The target is Ficolin-1-like from Diabrotica virgifera virgifera.

Target sequence: MQTRGGGWTVVQRRIDGSVDFYRDRREYKFGFGDLNGEHWLGLENLYHLTAFKDNQLLVELVDKDGIIAYALYNSFAIGSELEDYYLNTLKGYSGDAGDSLTYHLGQKFTTKDLDLDQYSGNCAELELGAWWYNACYQSNLNGKFRNMFRTEAYSDKGINWFSFRNDKYFLSQTRMLVRPKF

Starting minibinder sequence: RRRRRDDDDDDDRRYSRFLIQFIQQLLQQYEDEDDPEKQQLFKIVRRLAKKGKAKRALKLLIYVMNQ

In silico complex, binder last:
């Protein structure tokens, strides 16, 4: 695994459902939530963090039984606002979570109020989140937080990473972290 | 100044506060920095953040992080 140096920046965290992630384009651009809790850092901030120099992306996933898995991408970047913050670069997968993000490579970031996906409807409205949706996803980390004690749901949409757990299993915690690659 | 999309001044203030908090958290990771040139640049980042110049502070911070 990577040694400390340059440090990891948390760009996304889900832990307890305290923050609503079904937000519009403006909020996803600038960021929202609590930096010491659940938050989205902001697409504009993420763009600047990844545009200057090559960055790694680390995805940390925790299932409802407390099992932790990781997906590491040695190269990660998103496009500018003029390019709709598309998933520009994703290379060098490793880890034990499986790769559920490469399906999204090249896709623009879709929110409930700006449909830029490859589906006839708005994936953000269908999946109750915001992401680099295709038609629609293999990962949905900004999806709706589901109570892990509830056995019935009106929707089977939640926080998913298909290769770790399928799309009917709701993860209990996530983090997305970036770090300059030296 | 942002583009005209009916944004209000309260949104700009919230973004600046959020960004300043982010910068302060990120700077904590570099408290033990040994390089004197980087130490001086981080001091400038802190000063810019205290003055509310959040975008300039972030741009400089990202520059230093990539050296």
């Amino acid at each position: 695994m990577q040694t400390r140096g340059g440090g990891w920046t948390v760009v996304q965290r889900r832990i307890d459902g305290s923050v609503d992630f079904y937000r519009d384009r403006r909020e996803y651009k600038f960021g929202f939530g609590d930096l010491n809790g659940e938050h989205w850092l902001g697409l504009e901030n993420l763009y600047h963090l990844t545009a200057f120099k090559d960055n790694q992306l680390l995805v940390e996933l925790v299932d409802k039984d407390g099992i932790i898995a990781y997906a590491l991408y040695n190269s990660f970047a998103i496009g500018s606002e003029l390019e709709d913050y598309y998933l520009n670069t994703l290379k060098g997968y490793s880890g034990d979570a499986g790769d559920s993000l490469t399906y999204h490579l090249g896709q623009k970031f879709t929110t409930k109020d700006l449909d830029l996906d490859q589906y006839s409807g708005n994936c953000a409205e269908l999946e109750l989140g915001a992401w680099w949706y295709n038609a629609c996803y293999q990962s949905n980390l900004n999806g709706k937080f589901r109570n892990m004690f509830r056995t019935e749901a009106y929707s089977d949409k939640g926080i998913n990473w298909f290769s770790f757990r399928n799309d009917k299993y709701f993860l209990s915690q996530t983090r997305m972290l970036v770090r300059p690659k030296f | 100044r942002r583009r005209r999309r009916d944004d209000d001044d309260d949104d700009d203030r919230r973004y600046s506060r959020f960004l300043i908090q982010f910068i302060q958290q990120l700077l904590q990771q570099y408290e033990d920095e040994d390089d004197p040139e980087k130490q001086q640049l981080f001091k400038i980042v802190r000063r810019l953040a205290k003055k509310g110049k959040a975008k300039r502070a972030l741009k400089l911070l990202i520059y230093v992080m990539n050296q």

All structures and binding effects described here are predicted by computation, not measured in a laboratory.

## Candidate 1

Four mutations enter the binder's first helix: Asp11 to Glu, Asp12 to Glu, Tyr15 to His and Phe18 to Ile. Asp11 forms a salt bridge with target Arg26, which Asp12 only grazes. Tyr15 rests on target Phe30 and hydrogen-bonds to Asn45, while Phe18 lies against target Gly31, Phe32, Leu35 and Leu41.

Predicted binding with these mutations worsens sharply. No reliable bound arrangement emerges, and the loss cannot be assigned to any one change. The starting design remains the incumbent, the best design so far.

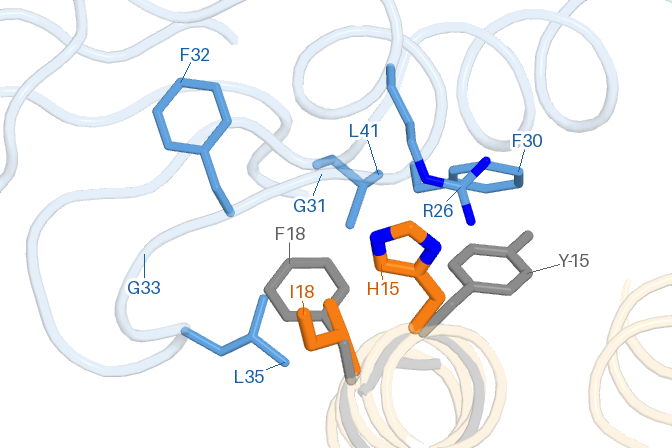
Phe18 to Ile and Tyr15 to His, laid onto the earlier pose near target Phe30, Leu35 and Leu41, with old side chains gray, new ones orange and target residues blue. The close-ups each come from a single predicted structure, whose polar contacts are dashed; some don't hold up in repeat predictions, and the text doesn't count them.

## Candidate 2

Binder Tyr15 to Asp replaces the side chain that meets target Phe30 and Asn45.

Once it is introduced, the binder is predicted to become far weaker. Asp15 still touches Phe30 and forms a salt bridge with target Arg26, but the Asn45 hydrogen bond disappears and binder Asp11 no longer rests against Arg26. The new charge pair apparently cannot repay the loss of the ring and its hydroxyl.

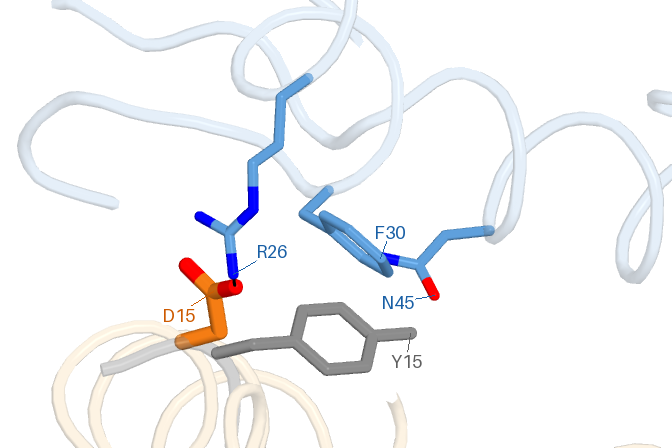
Tyr15 to Asp, with target Arg26, Phe30 and Asn45.

## Candidate 3

Glu31 to Ala alters a binder loop residue with no lasting target contact.

According to the structural model, the mutation leaves binding essentially unaffected. Ala31 does not engage the target either, which probably explains the result, although binder Tyr15 gains some packing against target Asn45. The incumbent keeps Glu31.

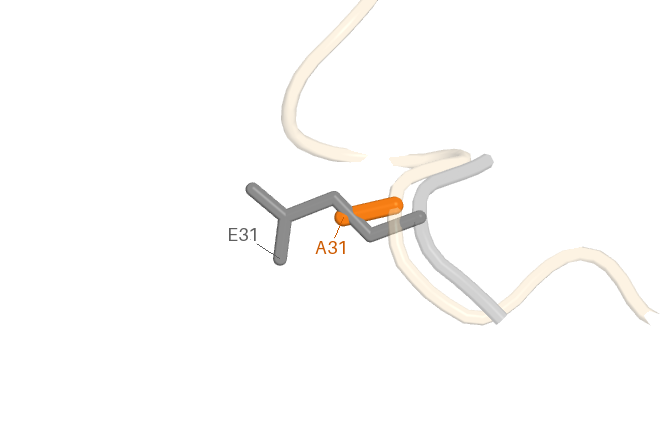
Glu31 to Ala, with no target residue near enough to show.

## Candidate 4

Tyr15 to Phe removes a hydroxyl from the binder, and Phe18 to Tyr adds one. Tyr15 ordinarily meets target Phe30 and Asn45, and Phe18 sits among target Gly31, Phe32, Leu35 and Leu41.

Against the incumbent, the pair is computed to bind far worse and is dropped. Phe15 keeps the Phe30 contact but loses the Asn45 hydrogen bond. Tyr18 hydrogen-bonds to the backbone of target Phe32 and Trp40 but leaves Leu41. Either loss could be responsible, and the new hydrogen bonds do not appear to compensate.

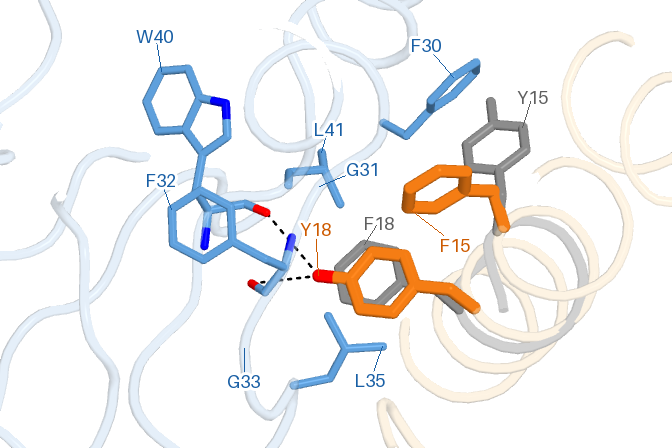
Phe18 to Tyr and Tyr15 to Phe, with target Phe30, Phe32, Trp40 and Leu41.

## Candidate 5

Binder Asp7 to Tyr places a ring at a first-helix position that has no stable partner on the target.

The mutation is expected to leave the binder about as potent as the incumbent and is not retained. Tyr7 finds no partner either, and a larger side chain presumably offers little without a surface to cover.

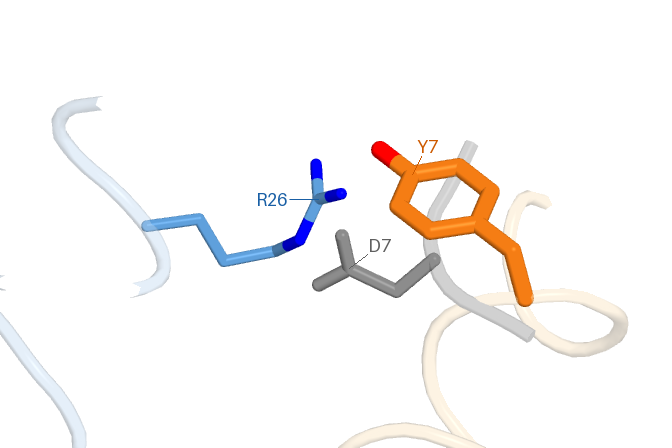
Asp7 to Tyr, with target Arg26.

## Candidate 6

Phe18 to Arg is paired with Leu26 to Phe. Binder Phe18 covers the target patch around Leu35 and Leu41, and binder Leu26 touches target Thr9.

This variant is predicted to be a far worse binder than the incumbent, and its placement is uncertain. A charge on a largely nonpolar patch is a plausible cause, though the bulkier residue at position 26 may contribute.

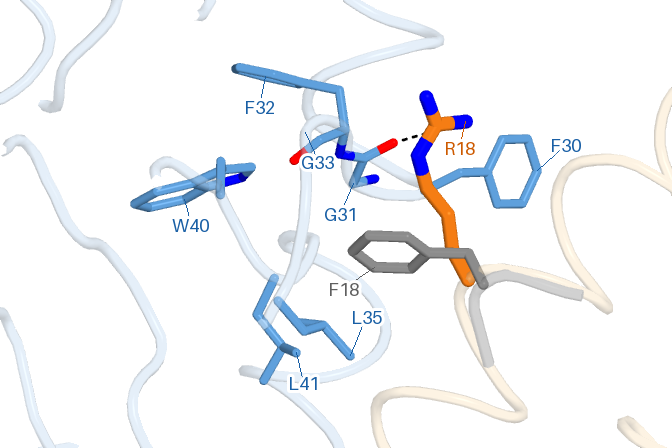
Phe18 to Arg, with target Phe32, Leu35 and Leu41.

## Candidate 7

Gln21 to Tyr accompanies Asn66 to Asp. Binder Gln21 only brushes target Leu35, while Asn66, on the binder's third helix, lies against target Phe52 and Lys53.

Modelled binding with the pair worsens greatly. An acid near Lys53 might look attractive, but the complex is too uncertain to show new contacts, so the cause is unresolved.

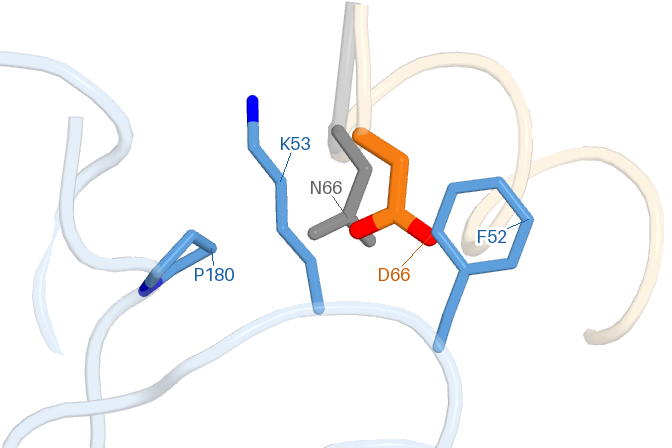
Asn66 to Asp, laid onto the earlier pose beside target Phe52, Lys53 and Pro180.

## Candidate 8

Binder Ile62 to Asn changes a third-helix residue that leans on target His48 and Leu49.

With this mutation in place, the binder is expected to become much weaker, and it has no dependable docking position. A polar amide is costly to remove from water unless it finds hydrogen-bond partners, so this site probably needs a nonpolar side chain.

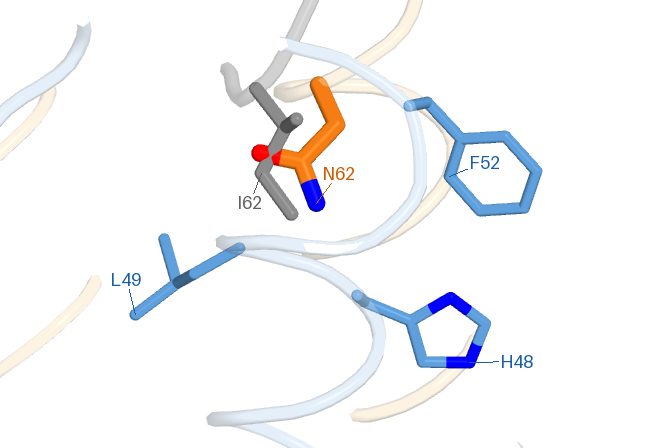
Ile62 to Asn, with target His48, Leu49 and Phe52.

## Candidate 9

Binder Phe18 to Ile now appears alone, removing the ring that meets target Gly31, Phe32, Leu35 and Leu41.

In the model, the mutation greatly decreases binding, and no convincing complex forms. Hydrophobicity alone seems insufficient: the short, branched isoleucine probably cannot span the surface that a flat ring covers. This mutation could by itself account for the result of Candidate 1.

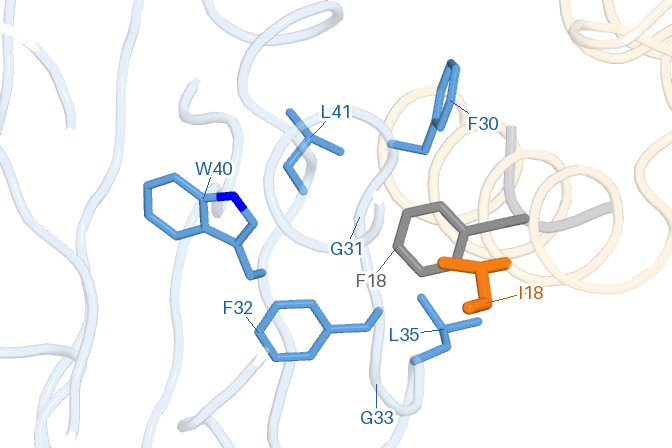
Phe18 to Ile, with target Gly31, Phe32, Leu35 and Leu41.

## Candidate 10

Asp11 to Tyr comes with Tyr30 to Arg. Binder Asp11 touches target Arg26 and pairs with its charge, whereas binder Tyr30 scarcely reaches target Gly7.

Compared with the incumbent, the variant has better computed binding, and both mutations are carried forward. Tyr11 gives up the salt bridge but spreads across target Arg26, Glu27 and Phe30. Binder Arg30 makes no persistent contact, and binder Asn66 slips off target Phe52. The broader packing of Tyr11 is a plausible source of the gain, but neither mutation is tested alone.

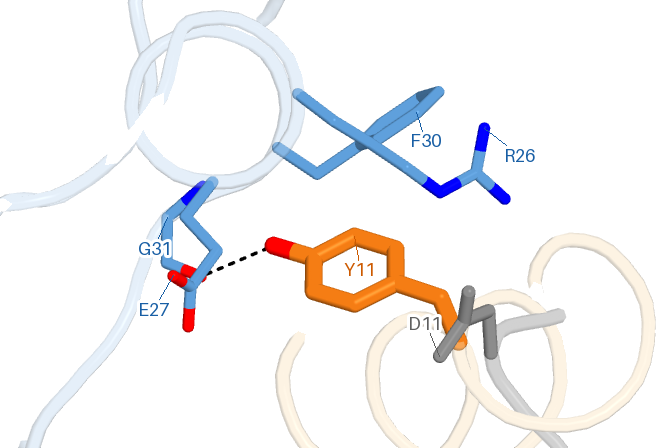
Asp11 to Tyr, with target Arg26, Glu27 and Phe30.

## Candidate 11

Binder Phe18 to Ser puts a small polar group in place of the ring lying on target Gly31, Phe32, Leu35 and Leu41.

The mutation is predicted to render the binder far less potent than the new incumbent, with no well-defined bound position. Serine probably leaves the nonpolar patch uncovered.

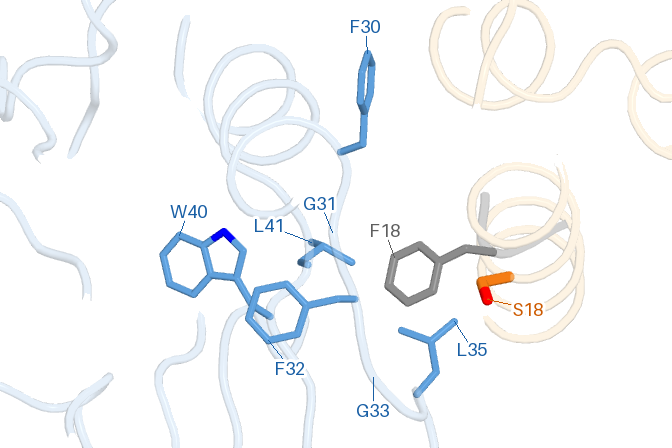
Phe18 to Ser, laid onto the earlier pose near target Phe32, Leu35 and Leu41.

## Candidate 12

The binder receives Phe18 to Met, Leu19 to Phe, Phe22 to Leu and Lys59 to Arg. Phe18 occupies its patch around target Leu35, and Phe22 meets target Thr9 and Leu41. Leu19 lightly touches target Asn45, and Lys59 rests on target His48.

The variant is modelled as a much poorer binder than the incumbent, and its contacts cannot be assigned with confidence. Losing both rings that meet Leu41 is a likely cause, although the four effects cannot be separated.

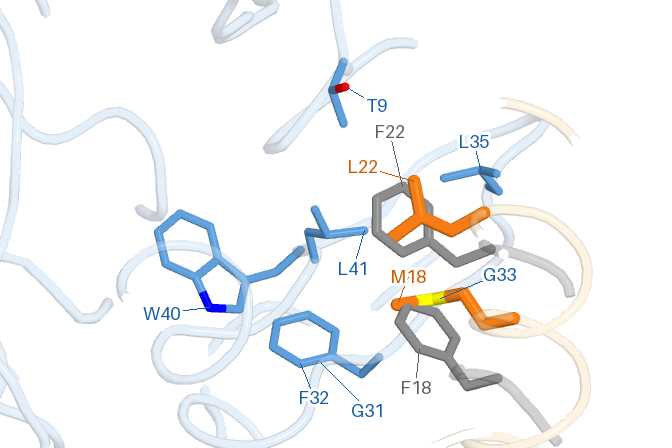
Phe18 to Met and Phe22 to Leu, with target Thr9, Leu35 and Leu41.

## Candidate 13

Binder Asn66 to His changes a residue that, in the incumbent, lies only against target Lys53.

Predicted binding with this mutation improves, and the candidate becomes the incumbent. His66 reaches target Phe52 and Pro180 as well as Lys53. Elsewhere, binder Lys55 gains a salt bridge with target Glu44 and contact with His48, and binder Ile62 meets Phe52. The imidazole ring offers more surface than an amide and may seat the whole third helix more closely.

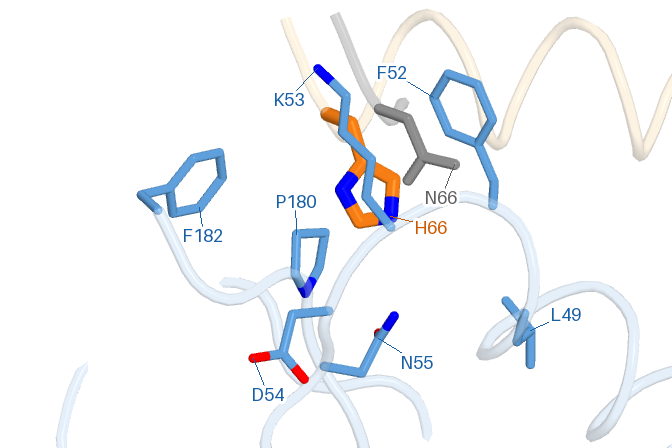
Asn66 to His, with target Phe52, Lys53 and Pro180.

## Candidate 14

Binder Asp7 to His replaces a residue that now just skims target Arg26.

Once it is introduced, the binder is computed to be neither appreciably tighter nor weaker, so Asp7 stays. Like tyrosine before it, His7 holds no steady contact, suggesting that the position contributes little to recognition.

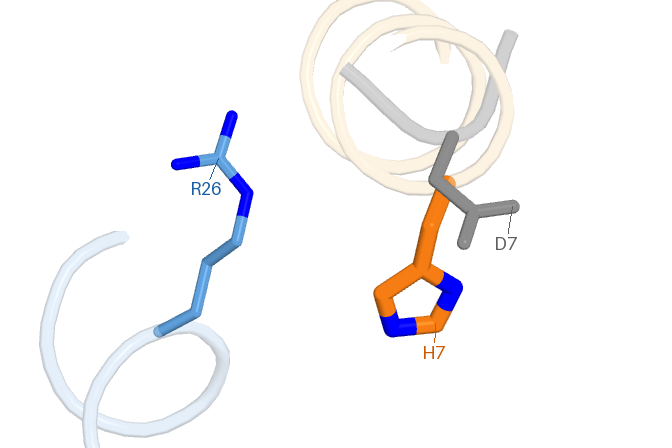
Asp7 to His, with target Arg26.

## Candidate 15

This candidate combines Phe18 to Trp, Gln25 to Ile, Lys55 to Leu and Ile62 to Val. On the binder's first helix, Phe18 covers target Gly31, Phe32, Leu35 and Leu41, and Gln25 hydrogen-bonds to target Asn36. On the third, Lys55 engages target Glu44 and His48, and Ile62 touches target His48, Leu49 and Phe52.

According to the structural model, the combination increases binding, and all four mutations are kept. Trp18 preserves the old ring's contacts, extends to target Gly33 and His39, and hydrogen-bonds to the backbone at target Phe30 and Leu41. Ile25 trades the Asn36 hydrogen bond for packing against Leu35. Leu55 keeps His48 without the salt bridge, and Val62 keeps Leu49 and Phe52. The large indole seems well suited to its patch, but the gain belongs to the set as a whole.

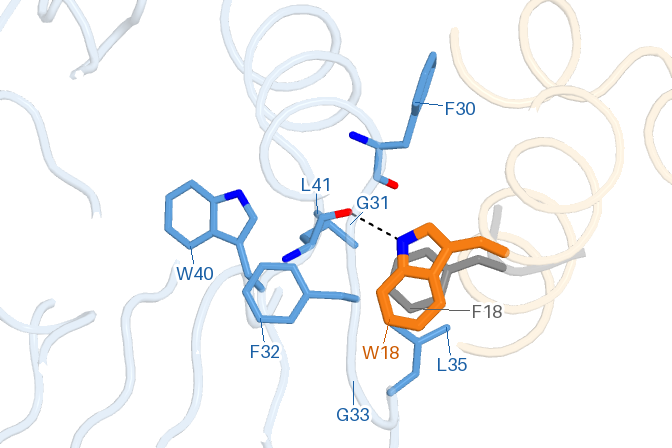
Phe18 to Trp, with target Phe30, Gly33, Leu35 and Leu41.

## What the predictions favor

Candidate 15 is the best design overall and is predicted to bind far better than the start. It carries Asp11 to Tyr, Phe18 to Trp, Gln25 to Ile, Tyr30 to Arg, Lys55 to Leu, Ile62 to Val and Asn66 to His.

Final sequence: RRRRRDDDDDYDRRYSRWLIQFIQILLQQREDEDDPEKQQLFKIVRRLAKKGKALRALKLLVYVMHQ

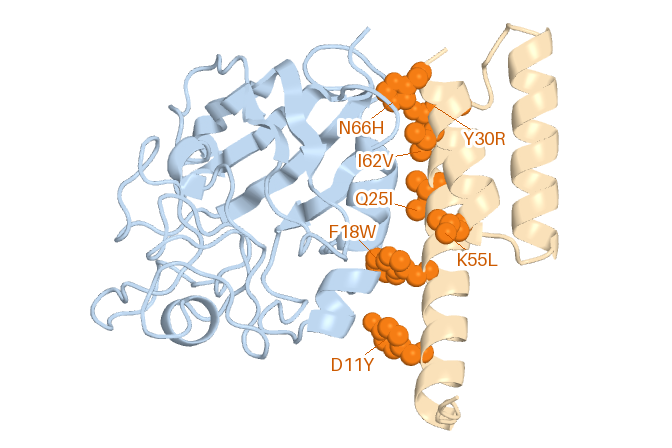
The whole final complex, with the target pale blue, the binder pale orange and side chains that differ from the start as orange spheres.

The predictions favor an aromatic face on the binder's first helix. At its center, position 18 needs Phe or Trp against the target patch around Phe32, Leu35 and Leu41. Ile and Ser are each very costly there, and Tyr, Arg and Met appear only in combinations that fare badly. Position 15 favors Tyr, which both covers target Phe30 and hydrogen-bonds to Asn45. Binder Tyr11, on target Arg26 and Phe30, and binder Phe22, on target Thr9, Leu41 and Leu49, extend the face, though neither is tested in isolation. Binder Ile25 and Leu26 add aliphatic packing.

On the third helix, the predictions favor a nonpolar Ile or Val at position 62, against target Leu49 and Phe52, and His at position 66, against target Phe52, Lys53 and Pro180. The mutations tried at binder positions 7 and 31 make little difference. For predicted binding, the changes to avoid are removing the ring at position 15 or 18 and placing a polar side chain such as Asn at position 62.